A largely nonpolar patch with charged residues along its edge poses a double problem: a binder has to cover the hydrocarbon surface while leaving the charges either partnered or in water. The target here was a DUF523 domain-containing protein from a Tissierellia bacterium, and the binder was a nanobody. All structures and outcomes below are model predictions, and none was tested experimentally.

Target sequence: MKLLISACLLGTPCRYNAEALKKINLYDFELYPLCPEILGGFPTPRPPSERQDKKVVNIRGEDVSEGFYLGAHAALDFMRKENIQMALLKENSPSCGVRSIYDGSFTGRKIKGRGIFTELLLENGYRVYSENQIEILKEELDEKKKKENQSGP

Starting nanobody: QVQLVESGGGLVQAGGSLRLSCAASGRTEYILVMGWFRQAPGKEREFVAAIDLNGGSTYYADSVKGRFTISRDNAKNTVYLQMNSLKPEDTAVYYCAAGLIPAGPGYSRLFFPYWGQGTQVTVSS

This is the structural model for those sequences.
């Protein structure tokens, strides 16, 4: 089962719930680690960014929206070409947040919302999960294993 | 969608040198890192070296630092591993790998979706 994964969930510098990832064996997937922001031309490291409605601004006050949208579309193009139907994305990221994002004030306040890439994927019918939804992703893996076992001799 | 082909493996005496090559073909436009792993009989596949294709930064396992050098040609589709001062402990199948994010310290094979078939390196005493 092919799975696109936010690179920071594999131990690049970011904060996430590492205990949730222990509930699933990532080696059961054909993993495609990717960062939409790198595809959009941003360096590593880069100033923190937060989403403000349809725009993305960084902590220096610069509008960095174009790079975020270019990166999201490049990542979607990659998923189409590799025939990848689902993604595990980092919650609260301005690219990858699934149920929540930071509110654009750079104060640590979170609101209900989606990252630019997540929104694009959902609009195009892709399955998207965060590290906080690992049980659902595990259920999909288990259902695929059942189908393969039912086809065996 | 990406094919990696290793070459340059073989039999060499201890203290000798070999140069491995890895050519990438197919959908290479998203590749940001290439590197080498190795697997000795009965052991887990272990990281050897990696190079960022944009910035040229290199990373090495401690066991090969100072002896092995990873490099690339001006086209970012080919990387090389120069292996000097070879020891019998370097005997392994060497695998080329490619990934979609830049290399970093402590690099795991989980970061590499693409793998070659491997080339045997045997170092005799």

Numbering is sequential along each chain, with no antibody scheme. At the start, the binder's CDR3 loop lay across target A7, L10, Y27, Y32, P33, L34 and I38, while its CDR1 loop met target D77, F78 and K81. Each trial edited the baseline, meaning the best design so far.

Trial 1, I101V + R109E + F111L in CDR3, ranked better than the start. The shorter V101 still packed on target A7 and L34. E109 only grazed target Y27, where arginine had rested, and L111 kept target L10 while trading T12 for P33. Binder R27 also gained a salt bridge to target E82. Smaller side chains may have let the loop settle, though no edit could be credited alone. All three entered the baseline.

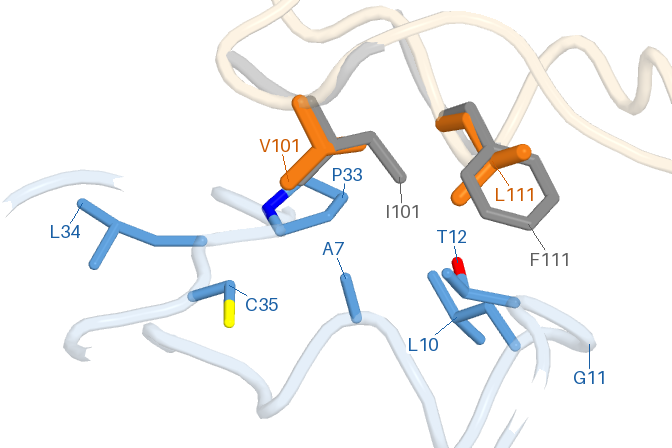
I101V and F111L near target A7, L10, P33 and L34, with old side chains gray, new ones orange and target residues blue. These views use one predicted model apiece and draw its polar contacts as dashes; the text goes by what most predictions agree on, which may be fewer bonds.

Trial 2, P102M + P105Y + L111I, was predicted to bind more weakly. Y105 reached target A7, C8 and I38, where proline had made no lasting contact. However, M102 only brushed target I38, which P102 had packed against, and I111 lost target P33. The new aromatic contacts apparently did not repay the changes around them, and the baseline stood.

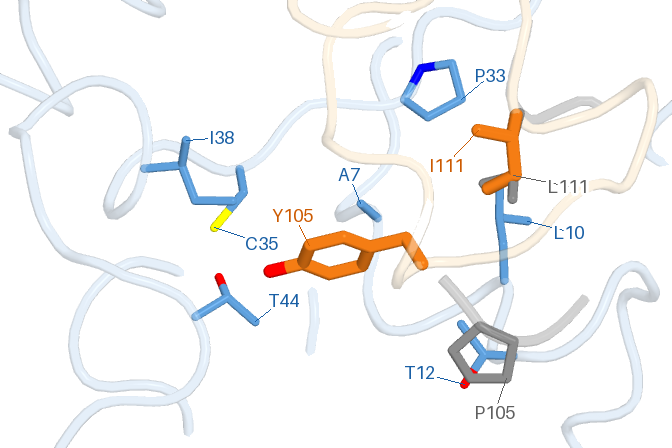
P105Y and L111I near target A7, L10 and I38, with the old binder laid onto the new pose.

Trial 3, Y30I + L100F + V101S, was strongly disfavored by the calculation. No reliable pose emerged. In the baseline, binder Y30 hydrogen-bonded to target D77 and packed on F78, L100 covered target Y32, P33 and F78, and V101 met target A7 and L34. Losing a hydrogen bond, adding bulk or placing a hydroxyl against hydrocarbon could each have contributed.

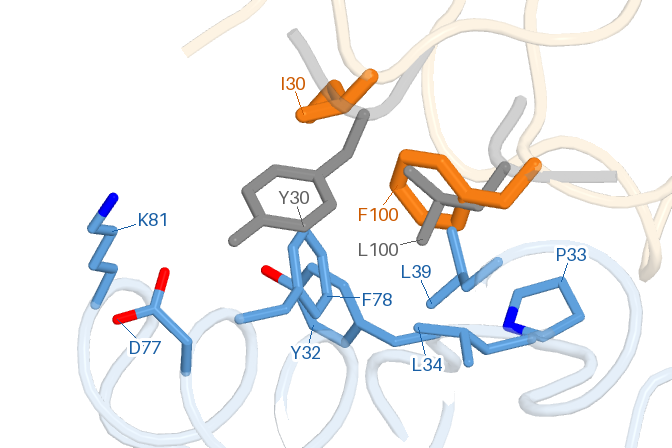
L100F and Y30I near target Y32, P33, D77 and F78.

Trial 4, P102V alone, ranked far worse. Valine did not keep proline's contact with target I38. Binder L100 and V101 picked up target L34 and P33, respectively, but L111 left P33 and the R27 salt bridge disappeared. Since valine is nonpolar and similar in size, proline's ring and its restraint on the backbone were probably what mattered.

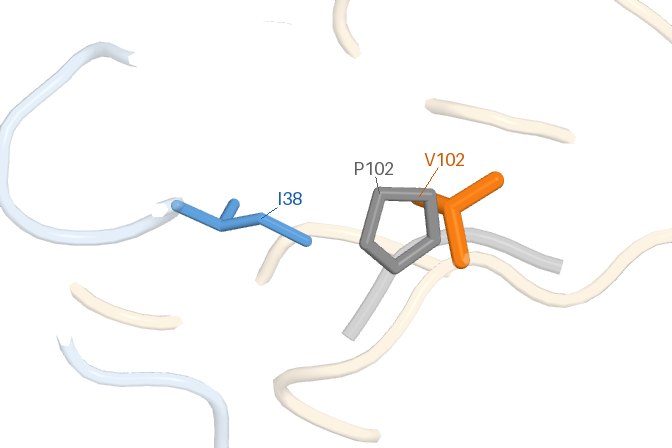
P102V beside target I38.

For trial 5, V101G + L110Y + Y114V, the predicted effect was strongly negative, and the binder could not be placed with confidence. Glycine removed the side chain that met target A7 and L34, and valine removed the ring that lay on target Y32. Tyrosine may also have fitted poorly where L110 had packed on target Y27 and L31.

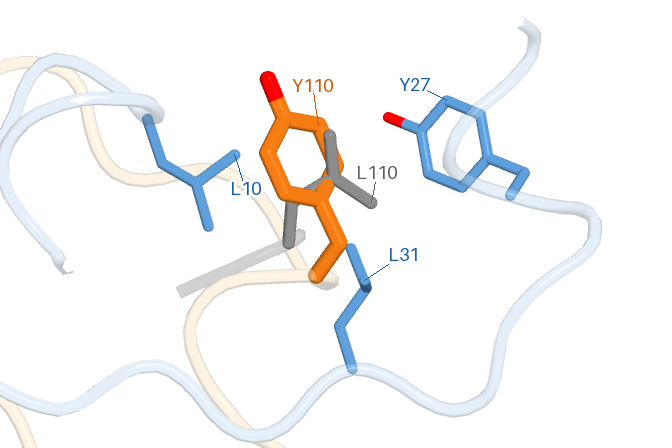
L110Y near target L10, Y27 and L31.

Trial 6, N54R + L110I + P113I, was expected to be a stronger binder. In CDR2, R54 hydrogen-bonded to the backbone of target I38, whereas asparagine had no stable contact. I110 added target L10 to Y27 and L31, and I113 retained target Y32 and P33. Binder Y30 gained packing on target A74 and D77, although binder E29 approached the like-charged D77 and Y114 left target Y32. Fuller nonpolar coverage and the hydrogen bond were both plausible causes. This became the baseline.

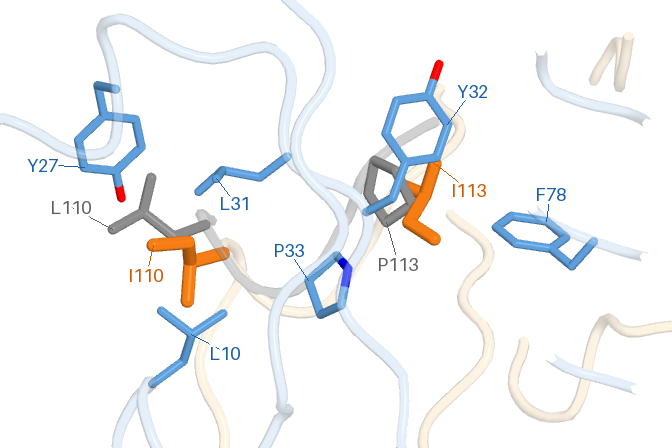
L110I and P113I near target L10, Y27, L31, Y32 and P33.

Trial 7, R27G + Y30N + L32I in CDR1, was predicted to bind much more weakly. G27 gave up arginine's packing and backbone hydrogen bond with target K81. N30 touched target L39 in place of A74, D77 and F78, losing the hydrogen bond to D77. I32 packed on target I38, which leucine had only skimmed, but binder I110 lost target Y27. CDR1 seemed to need its hold on the helix carrying D77.

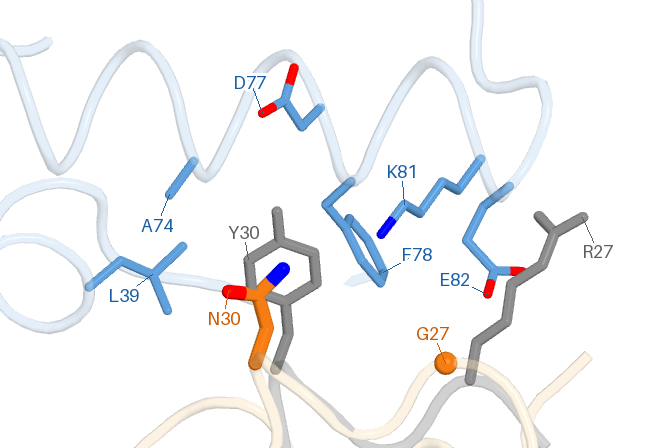
Y30N and R27G near target L39, D77, F78 and K81.

Trial 8, G55D in CDR2, was favored by the calculation. Neither glycine nor aspartate held a contact with the target. Elsewhere, binder R27 lost its hydrogen bond to target K81 and sat near that residue's positive charge, while L111 lost target P33. The contacts did not explain the gain. D55 was carried into the baseline.

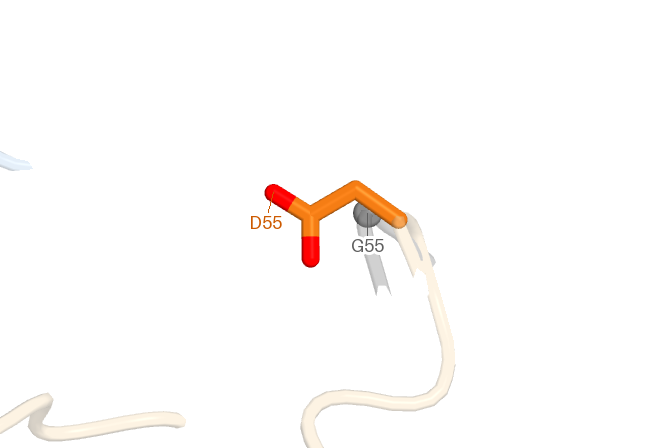
G55D, with no target residue close enough to be drawn.

Trial 9, R54S + P102A + I113F, ranked far worse and yielded no dependable pose. Binder R54 was by then only lightly touching target I38, F42 and P43, so serine had little direct contact to lose. Likelier causes were removing the proline next to target I38, as in trial 4, or forcing a bulky ring against target Y32 and P33.

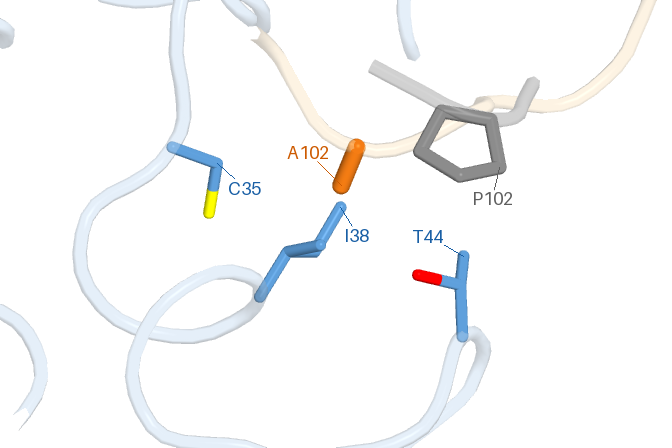
P102A near target C35, I38 and T44, with the variant laid onto the earlier design's pose.

Trial 10, Y30L + V101A + L111V, was expected to be a much weaker binder, with its placement left uncertain. Leucine could not reproduce Y30's hydrogen bond to target D77. Alanine offered less surface to target A7, P33 and L34, and valine had less reach toward target L10. Trimming all three probably left too little contact.

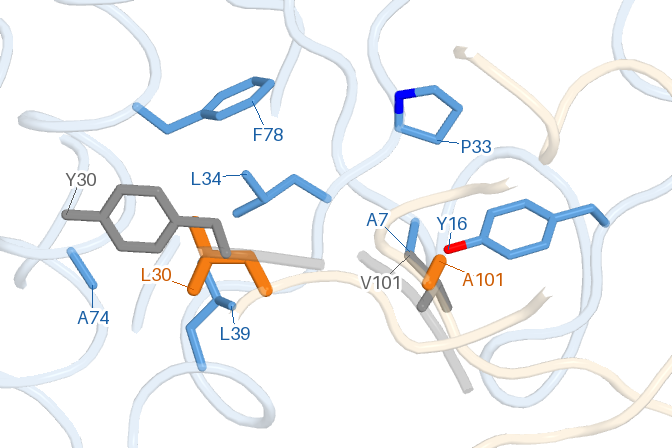
Y30L and V101A near target A7, P33, L34, A74 and F78.

The predicted effect of trial 11, V101I + I110L + L111E, was also strongly negative. No trustworthy pose was found. Isoleucine at 101 and leucine at 110 had both been accommodated in the starting design. That cast suspicion on E111, which put a charge, costly to remove from water, where leucine had packed on target L10.

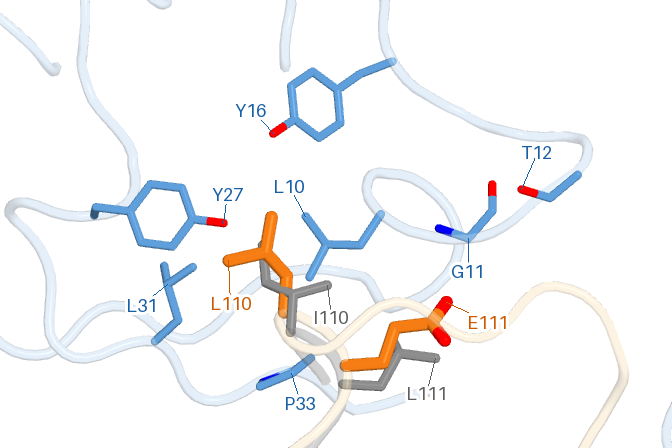
I110L and L111E near target L10, Y27, L31 and P33.

Trial 12, I110F alone, was predicted to bind more weakly. Phenylalanine kept target Y27 but lost L10 and L31, and binder R27 regaining its hydrogen bond to target K81 did not compensate. A branched aliphatic chain appeared to fit among these residues better than a flat ring. I110 stayed.

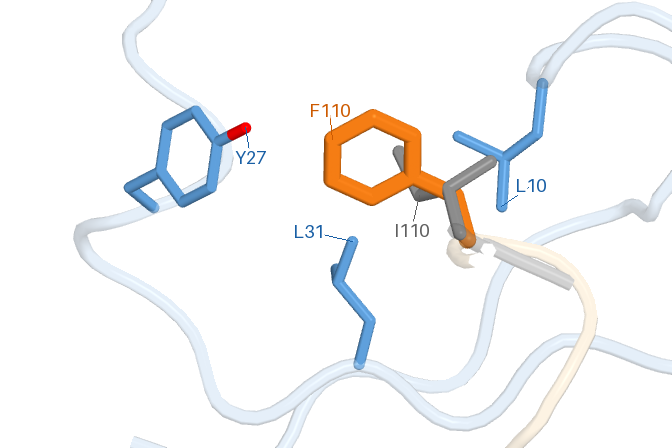
I110F near target L10, Y27 and L31.

Trial 13, I110E + L111F + I113Y, was heavily disfavored, leaving the pose unresolved. Glutamate brought charge to the spot where I110 had covered target L10, Y27 and L31, and tyrosine added bulk against target Y32 and P33. F111 had been present at the start, making it a less obvious suspect.

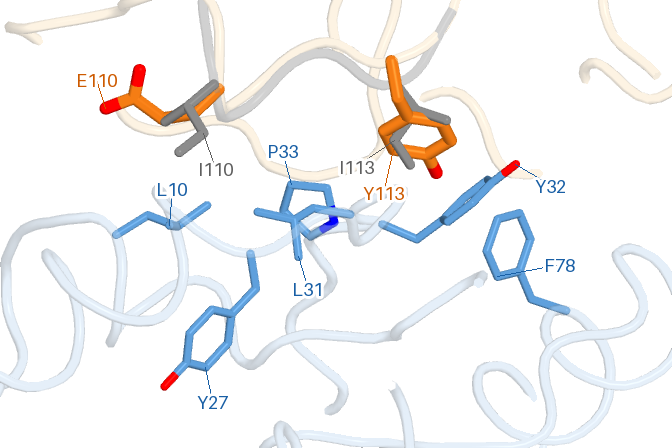
I113Y and I110E near target L10, Y27, L31, Y32 and P33.

Trial 14, I110L + L111I + Y114L, ranked far worse, again without a credible pose. The first two edits merely moved side-chain branches next to target L10, while the third removed Y114's hydrogen bond and packing with target E82. That polar link may have mattered, although I111 had also appeared in the lower-ranked trial 2.

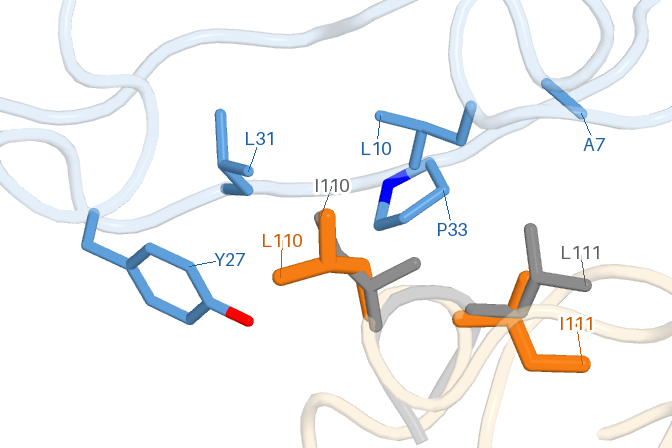
I110L and L111I near target L10, Y27, L31 and P33.

Trial 15, Y30L + L100Y + I110F, was expected to be a far weaker binder and had no well-defined placement. F110 had already been unfavorable alone. The further losses plausibly came from breaking Y30's hydrogen bond to target D77, or from crowding target L34 and F78, where binder L100 had packed.

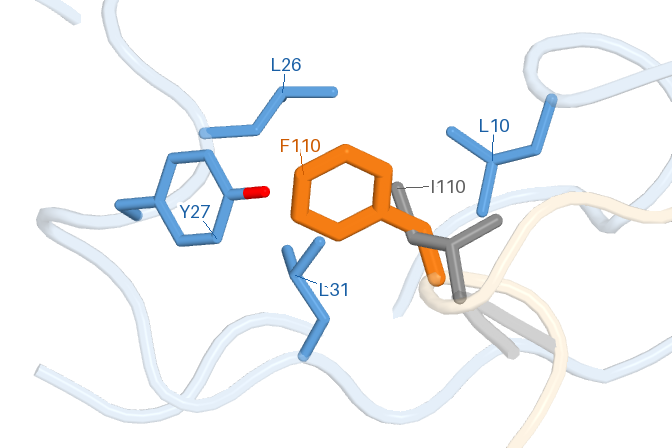
I110F near target L10, L26, Y27 and L31.

For trial 16, V33A + P102A + I113P, the predicted effect was negative. Binder position 33, in CDR1, had no persistent target contact before or after. A102 lost target I38, and P113 kept target Y32 but lost P33. Binder Y114 returned to target Y32 and R27 recovered its hydrogen bond to K81, apparently too little to offset the thinner CDR3 packing.

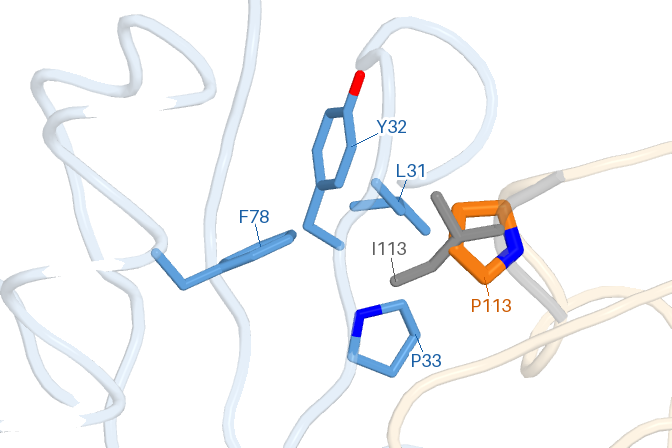
I113P near target L31, Y32, P33 and F78.

The best design overall came from trial 8 and carried N54R + G55D + I101V + R109E + L110I + F111L + P113I. It ranked far better than the start, and its interface was predicted with confidence.

Final nanobody: QVQLVESGGGLVQAGGSLRLSCAASGRTEYILVMGWFRQAPGKEREFVAAIDLRDGSTYYADSVKGRFTISRDNAKNTVYLQMNSLKPEDTAVYYCAAGLVPAGPGYSEILFIYWGQGTQVTVSS

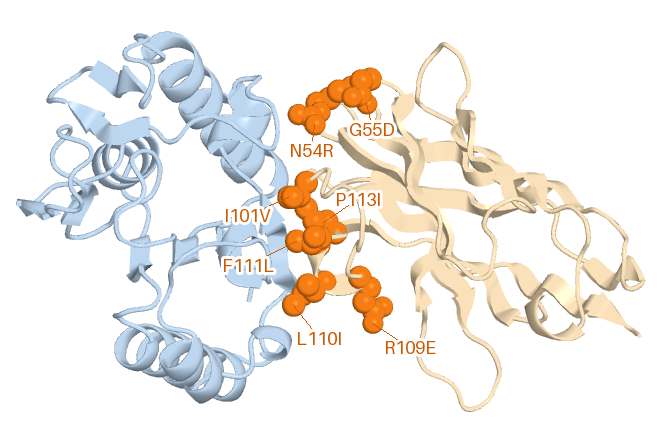
The whole final complex, with the target pale blue, the binder pale orange and side chains that differ from the start as orange spheres.

For this target, the predictions favored a CDR3 lined with medium-sized nonpolar side chains: L100 on target L34 and F78, V101 on A7, P33 and L34, I110 on L10, Y27 and L31, L111 on L10, and I113 on Y32 and P33. They favored proline at binder 102, since every replacement loosened or lost the packing on target I38. At the polar edge they favored tyrosines, which can both pack and donate a hydrogen bond, with binder Y30 meeting target D77 and Y114 meeting target E82. Binder R27 and E29 engaged target K81, though each also sat near a like charge. D55 was preferred to glycine for reasons the contacts did not reveal.

The calculations argued against a ring at binder 110, new aromatic bulk at 100 or 113, charge at 110 or 111, anything smaller than valine at 101, and loss of either tyrosine. Among the disfavored edits, only P102V and I110F were tried alone, so the other cautions remain inferences from combined edits.